Engineer: The target is a YgjP-like metallopeptidase domain-containing protein from Actinobacteria bacterium BACL2 MAG-121220-bin52.

Target sequence: MGEEDLYKRSLELLAKYLPECPVKPASVTWRTMSERWGSCTTVERSIRISERLNGAPGYVLDYLLVHELIHLMIADHGPAFEALLARFELGKEASAYLEGYEAGVRAGN

Starting nanobody, numbered sequentially: QVQLQESGGGLVQAGGSLRLSCAASGSILGVILWDWDRQAPGKQRELVATIVGEDITIYADSVKGRFTISRDNAKNTVYLQMNSLKPEDTAVYYCNALVYTLDGRFTRYWGQGTQVTVSS

Structure prediction before any mutation:
């Protein structure tokens, strides 16, 4: 999926899960990264998603997008962050997928 | 269970400065975002400035470069530094905030307003 479609998806998720947020991301882009699945530079409202998730199940990508969109409002992963993330119905399943991916990488040398 | 209280309004000559404050009190786990709005006589309320999270700020075009919004999380307080004031800045200024409360909800609260009058 291209970056235009990624950005459109992020706006759909923002509207669905974070209607309180008065700002939109300025950009949402694919990036080569191995140490994390995504990042948000809040002052620039820019979100980066690992290219490793291009082709992942849709709910996994959606989970990561919601995770990074929450950072527009909340910097740390405390109780408020977790309360917003819990609105996403398949969070446990997405987390399990990501843990399985990471375990496979470690085992594969 | 949450109250917002504005302060710092008053009368000031054109070209002058004021700093508005708004403090939140009550059952607060955190303030997620703050807005400053204003309403001049005979006009509709308009957004002046927003601070989202720690560092995302948005300003109305009419105040860009003159007004600065900031927050102090330890005091649950938002500020509006208003410089180079003009007679058209005369209005009642209101704060509002999206608050994460002790009951685990995200709820928006509004203040009562503070008058700013800029004389020519």
């Amino acid at each position: 999926m291209g970056e235009e479609d990624l950005y459109k998806r992020s706006l759909e998720l923002l509207a669905k899960y974070l209607p309180e947020c008065p700002v939109k991301p300025a950009s949402v882009t694919w990036r080569t990264m191995s140490e994390r699945w995504g990042s948000c530079t809040t002052v620039e409202r820019s979100i980066r998603i690992s290219e490793r998730l291009n082709g992942a199940p849709g709910y996994v990508l959606d989970y990561l997008l919601v995770h990074e969109l929450i950072h527009l409002m909340i910097a740390d992963h405390g109780p408020a962050f977790e309360a917003l993330l819990a609105r996403f119905e398949l969070g446990k399943e997405a987390s399990a997928y990501l843990e399985g991916y990471e375990a496979g990488v470690r085992a594969g040398n | 269970q949450v109250q917002l209280q504005e302060s710092g309004g008053g009368l000031v000559q054109a070209g002058g400065s004021l700093r508005l404050s708004c403090a939140a009190s009550g059952s607060i786990l955190g303030v997620i975002l703050w807005d400053w709005d204003r309403q001049a006589p005979g006009k509709q309320r308009e957004l002046v400035a927003t601070i989202v999270g720690e560092d995302i700020t948005i300003y109305a075009d009419s105040v860009k470069g003159r007004f600065t919004i900031s927050r102090d999380n330890a005091k649950n307080t938002v500020y509006l530094q208003m410089n180079s004031l003009k007679p058209e800045d005369t209005a009642v200024y209101y704060c509002n905030a999206l608050v994460y409360t002790l009951d685990g909800r995200f709820t928006r609260y509004w203040g009562q307003g503070t008058q700013v009058t800029v004389s020519s």

Analyst: All structures and outcomes here are computed rather than measured.

Engineer: Does I58->V + F106->I in the binder help or hurt?

Analyst: It hurts predicted binding badly. In the starting design, our baseline, I58 in CDR2 rests against the target's V23, and F106 in CDR3 covers A80, A83 and L84 on a target helix. The variant has no reliable placement. Both substitutions shrink a hydrophobic side chain, but their effects can't be separated.

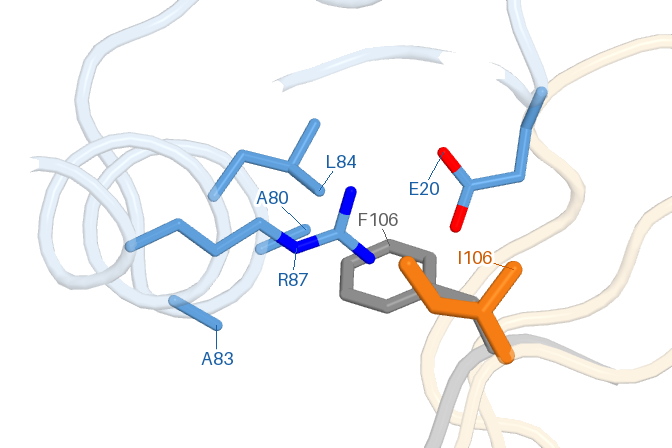
F106->I laid onto the baseline pose near target A80, A83 and L84, with the old side chain gray, the new one orange and target residues blue. Only one of the repeated predictions is pictured each time, with dashes for its possible hydrogen bonds; some don't hold up in repeat predictions, and the text doesn't count them.

Engineer: Is Y100->F + F106->T an upgrade?

Analyst: No, a predicted downgrade. Y100, also in CDR3, normally lies on the target's P79, A80 and A83, beside F106. Now the binder docks differently: F100 meets target P22, V23 and M73, while T106 only grazes L72 and M73. Both leave the helix, though neither substitution can be blamed alone.

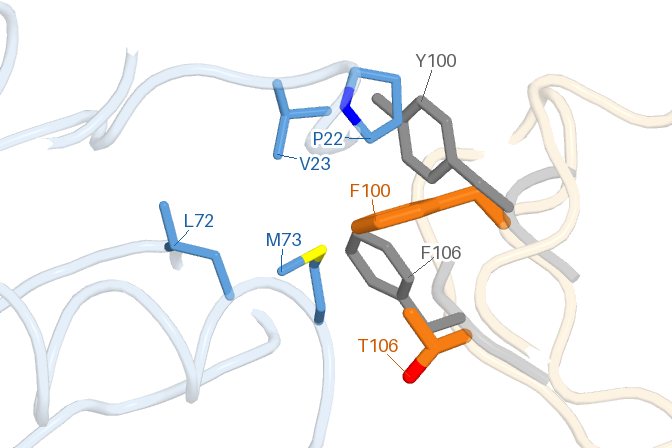
Y100->F + F106->T, with the old binder laid onto the new pose, near target P22, V23, L72 and M73.

Engineer: How does the Y100->G variant stack up against the baseline?

Analyst: Far behind it in predicted binding. Glycine removes the ring that covers target P79, A80 and A83, and no convincing pose remains. Those small residues offer a shallow surface suited to a flat ring, so Y100 looks like an anchor. Glycine may also loosen the loop.

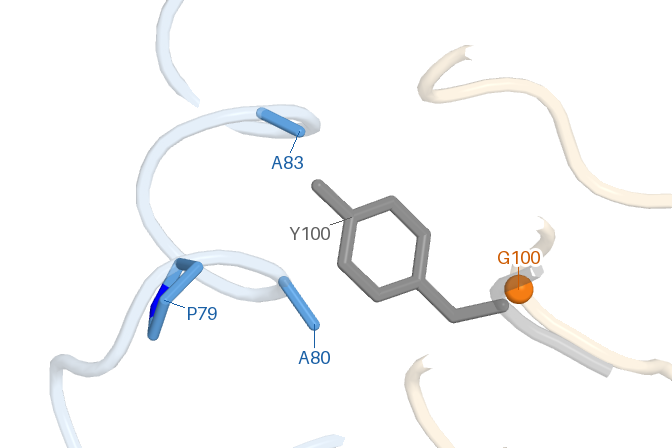
Y100->G laid onto the baseline pose beside target P79, A80 and A83.

Engineer: Describe how the V52->I variant binds compared with the baseline.

Analyst: It is predicted to bind more weakly. V52 in CDR2 sits against target P22 and M73. Isoleucine keeps both and reaches V23 too, so the contacts don't explain the loss. The extra carbon may crowd a spot that valine already fills.

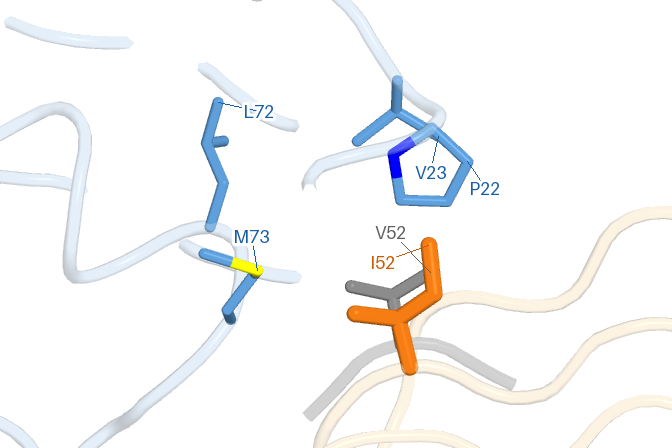
V52->I among target P22, V23, L72 and M73.

Engineer: Does L98->W + Y100->R help or hurt?

Analyst: It hurts the prediction severely. L98 in CDR3 leans on the target's E20, and Y100 on the helix, but the variant finds no dependable pose. Tryptophan may be too bulky, or charged arginine may suit the nonpolar proline and alanines poorly. Either could be responsible.

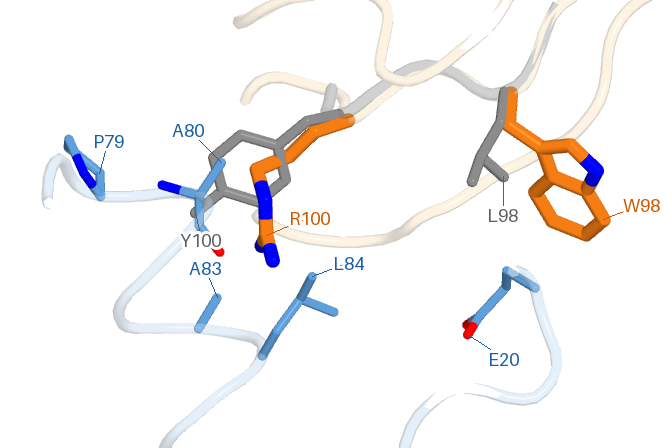
L98->W + Y100->R laid onto the baseline pose near target E20, P79, A80 and A83.

Engineer: Is L102->G + D103->S an upgrade?

Analyst: Yes, a predicted upgrade, and it becomes the baseline. Neither CDR3 position touches the target consistently before or after, so contacts give no explanation. Both lie between Y100 and F106, and smaller residues there might let the loop turn more comfortably.

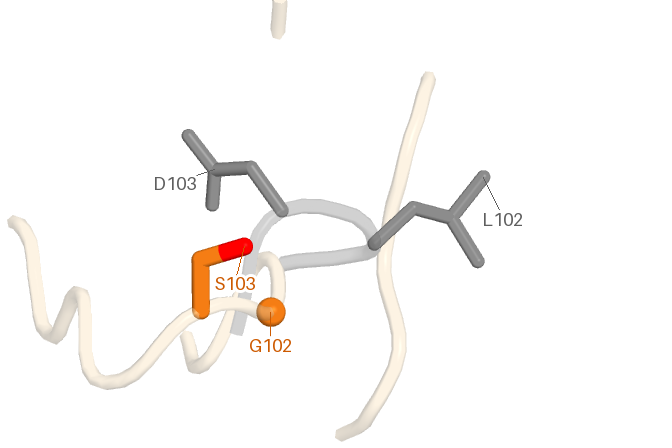
L102->G + D103->S, with the old binder laid onto the new pose and no target residue close enough to draw.

Engineer: How does Y100->W stack up against this baseline?

Analyst: Far behind it in the modelling. The binder takes another pose, with W100 on target P22 and V23 instead of P79, A80 and A83. Being aromatic is apparently not enough. The larger double ring may not fit where tyrosine does.

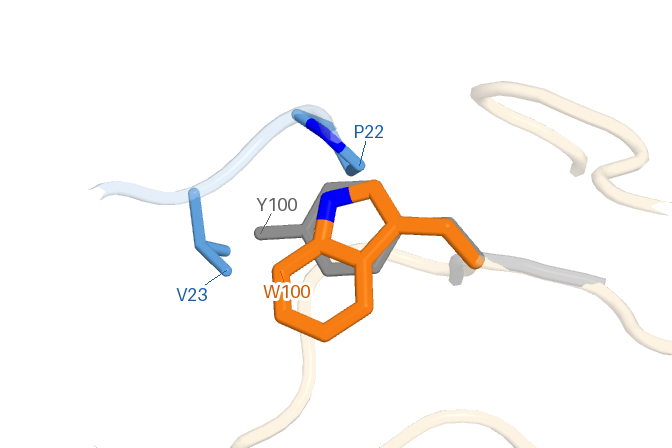
Y100->W, with the old binder laid onto the new pose, beside target P22 and V23.

Engineer: Describe how the G30->L variant binds.

Analyst: It is expected to bind more tightly than the baseline, and it carries forward. G30 in CDR1 has no lasting contact, whereas leucine reaches target I74 and A80. It probably buries nonpolar surface that glycine leaves uncovered.

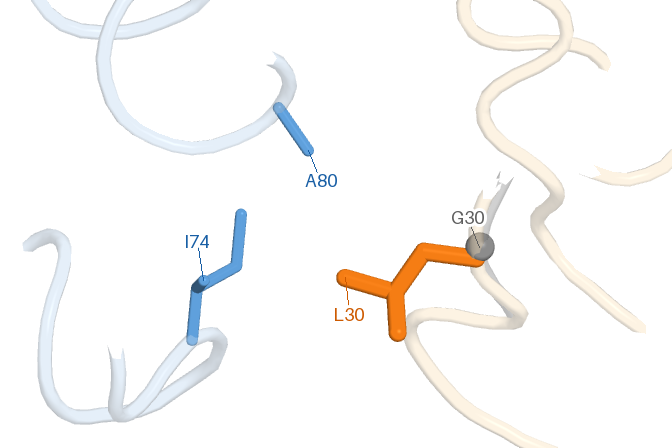
G30->L beside target I74 and A80.

Engineer: Does L33->I help or hurt?

Analyst: It helps predicted binding and joins the baseline. This CDR1 position rests on the target's P22 either way, so the contacts don't account for the gain. Isoleucine branches closer to the backbone, which may fit the proline better or steady the loop. In this baseline, L30 keeps only its contact with target I74.

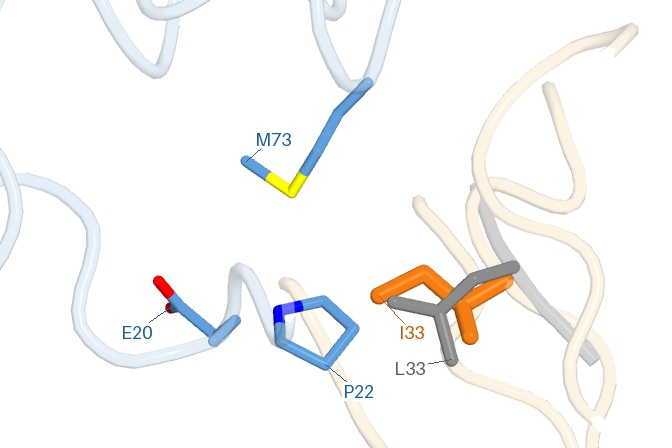
L33->I near target E20, P22 and M73.

Engineer: Is I32->Y + F106->M an upgrade?

Analyst: No, a large predicted downgrade. I32 in CDR1 normally nestles against target M73 and I74. In a different pose, Y32 hydrogen-bonds to target E20 and touches M73 and L84, while M106 leaves the helix for P22 and M73. The new bond doesn't appear to make up for the original packing.

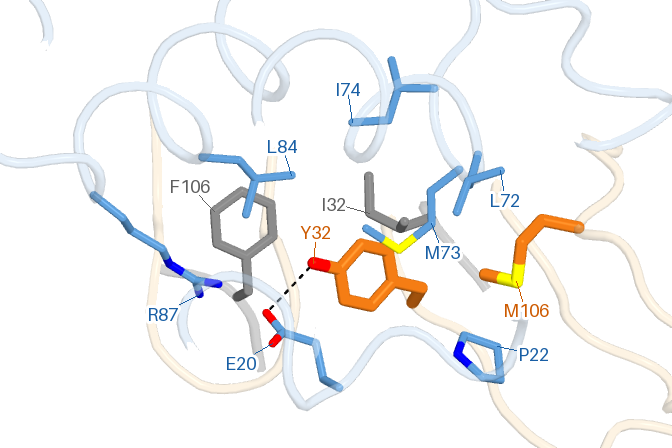
I32->Y + F106->M near target E20, P22, M73, I74 and L84.

Engineer: How does I33->L + V52->I stack up?

Analyst: Behind the baseline in predicted binding. L33 still meets target P22, and I52 again adds V23 to P22 and M73. Elsewhere, binder L30 loses target I74, and binder I56 loses target V23. This agrees with the single substitutions, which favor isoleucine at 33 and valine at 52.

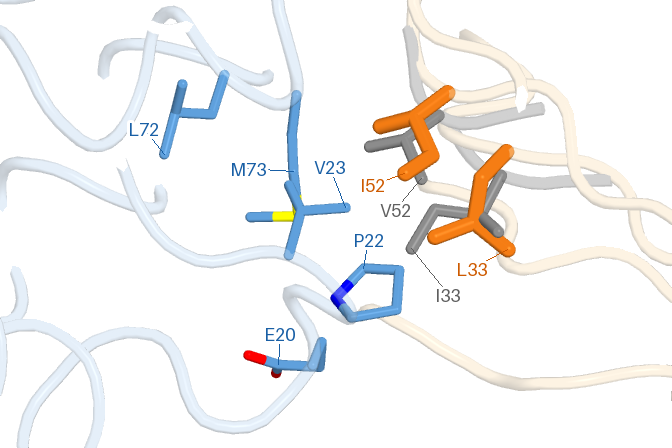
I33->L + V52->I near target P22, V23 and M73.

Engineer: Describe how the I33->R variant binds.

Analyst: It is modelled as binding more weakly than the baseline. Arginine stays on target P22 and adds a hydrogen bond to the backbone of E20. Binder T50 and E54 also pick up target P22 and A75, respectively. However, binder L30 loses target I74, and D55 in CDR2 loses its hydrogen bond and packing with target T42. Accommodating the long, charged side chain seems to cost more than it gains.

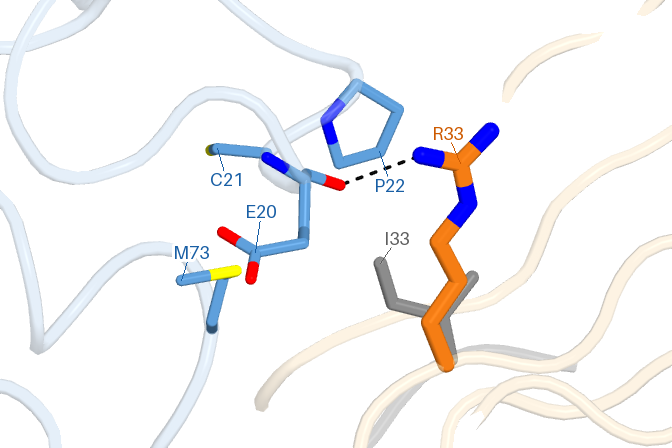
I33->R near target E20, C21, P22 and M73.

Engineer: Does F106->Y help or hurt?

Analyst: It hurts predicted binding greatly. The binder docks another way, with Y106 off target A80, A83 and L84. It lies instead on P22, L72 and M73 and hydrogen-bonds to the L72 backbone. Only a hydroxyl is added, which suggests the original nonpolar site lacks room or a partner for it.

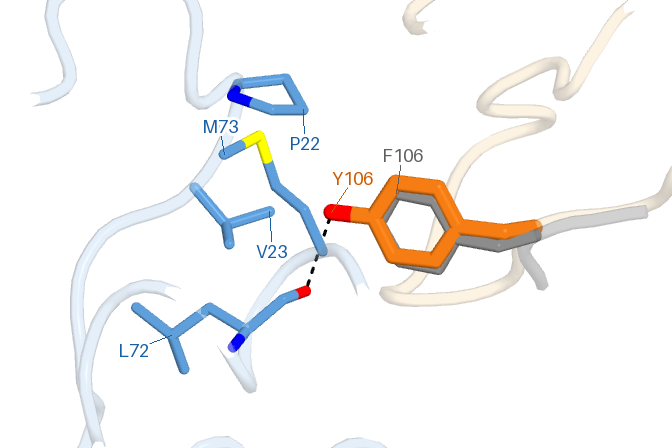
F106->Y, with the old binder laid onto the new pose, near target P22, L72 and M73.

Engineer: Is G53->F + I56->A an upgrade?

Analyst: No, a steep predicted downgrade. In CDR2, I56 spans target V23, T42, R45 and L72, and alanine holds none of them. G53 brushes target L72 and M73, and phenylalanine merely brushes M73, I74 and A75. The pose shifts, separating binder L30 from target I74 and binder D55 from target T42. Losing I56's packing is a plausible cause, but the new ring could also displace the loop.

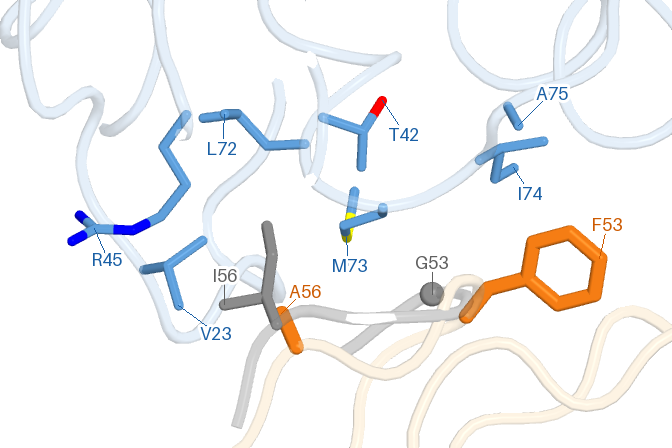
G53->F + I56->A near target V23, T42, R45, L72 and M73.

Engineer: How does L30->Y + Y100->F stack up?

Analyst: Behind the baseline, by prediction. Y30 only skims target M73 and I74, where leucine sits firmly on I74. F100 keeps target P79, A80 and A83, so that ring can occupy the site without its hydroxyl. Binder D55 loses packing on target T42, and binder F106 loses target A80. The cost could come from either substitution.

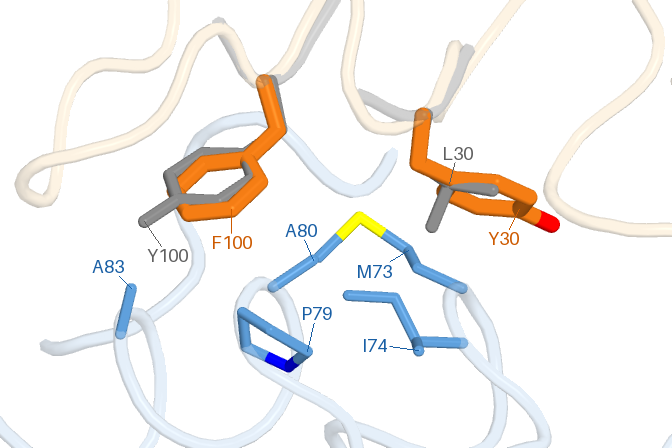
L30->Y + Y100->F near target M73, I74, P79, A80 and A83.

Engineer: Describe how the V52->K + Y100->F variant binds.

Analyst: It is predicted to bind far more weakly than the baseline. No trustworthy pose emerges, so neither V52's contacts with target P22 and M73 nor Y100's with the helix can be followed. Since F100 can occupy its site, I suspect lysine's charge in a nonpolar spot, though no design tests it alone.

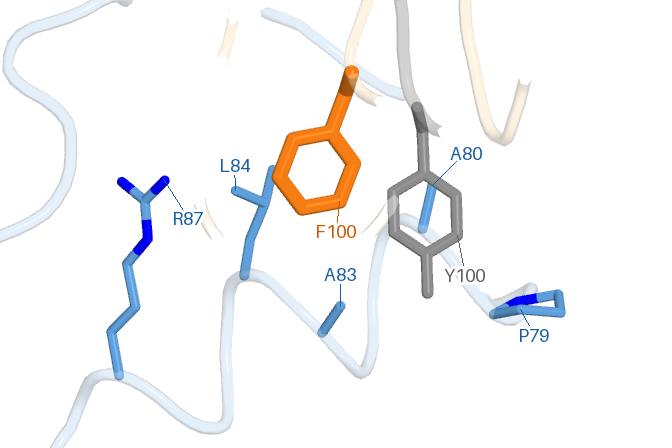
Y100->F near target P79, A80 and A83.

Engineer: Does I32->F + F106->M help or hurt?

Analyst: It hurts heavily in the prediction. The pose changes: F32 keeps target M73 and I74 and adds E20 and L84, while M106 again leaves the helix for P22 and M73. Both designs with this methionine also put a ring at 32, so either feature might drive the rearrangement.

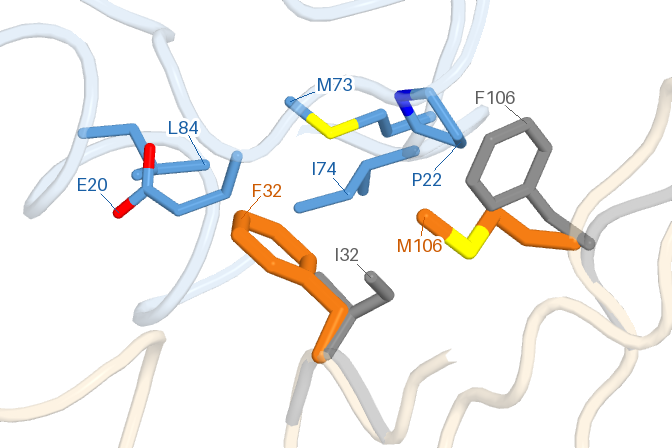
I32->F + F106->M, with the old binder laid onto the new pose, near target E20, P22, M73, I74 and L84.

Engineer: Is L98->V an upgrade?

Analyst: No, more of a sidegrade in predicted binding, and the baseline stays. The shorter valine lets go of target E20, while binder L30 gains target A80 and binder V52 gains target V23. Either these compensate or the E20 contact contributes little.

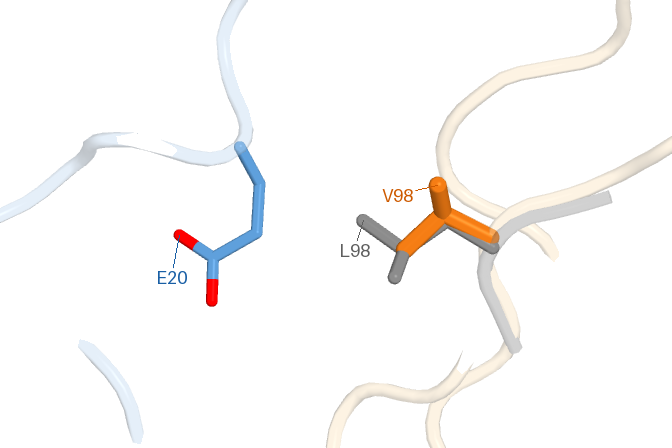
L98->V beside target E20.

Engineer: Which design is best overall?

Analyst: The one carrying G30->L + L33->I + L102->G + D103->S. It is predicted to bind far better than the start, with a confidently modelled interface.

Its sequence is: QVQLQESGGGLVQAGGSLRLSCAASGSILLVIIWDWDRQAPGKQRELVATIVGEDITIYADSVKGRFTISRDNAKNTVYLQMNSLKPEDTAVYYCNALVYTGSGRFTRYWGQGTQVTVSS

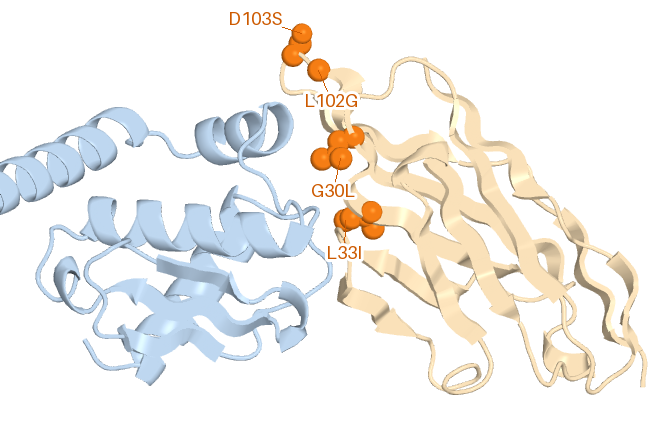
The final complex, with the target pale blue, the binder pale orange and side chains that differ from the start as orange spheres.

Engineer: What does this target want from a binder?

Analyst: The predictions favor closely fitted, mostly hydrophobic side chains. In CDR3, they favor tyrosine at 100 and phenylalanine at 106, covering the target helix at P79, A80, A83 and L84. Glycine at 102 and serine at 103 work well as a pair, and 98 accepts leucine or valine.

In CDR1, they favor aliphatic residues: L30 on target I74, I32 on target M73 and I74, and I33 on target P22. In CDR2, they favor compact V52 against target P22 and M73. The best design also keeps D55 hydrogen-bonded to target T42, I56 across target V23, T42, R45 and L72, and I58 on target V23, though none of these three, nor I32, is tested alone.

The predictions argue against glycine or tryptophan at 100, tyrosine at 106, isoleucine at 52 and arginine at 33. Rings at 30, 32 or 53 and positive charges at 52 or 100 fare poorly too, but appear only in combinations. Above all, they discourage gaining a contact or hydrogen bond at the price of moving the two CDR3 rings off the target helix.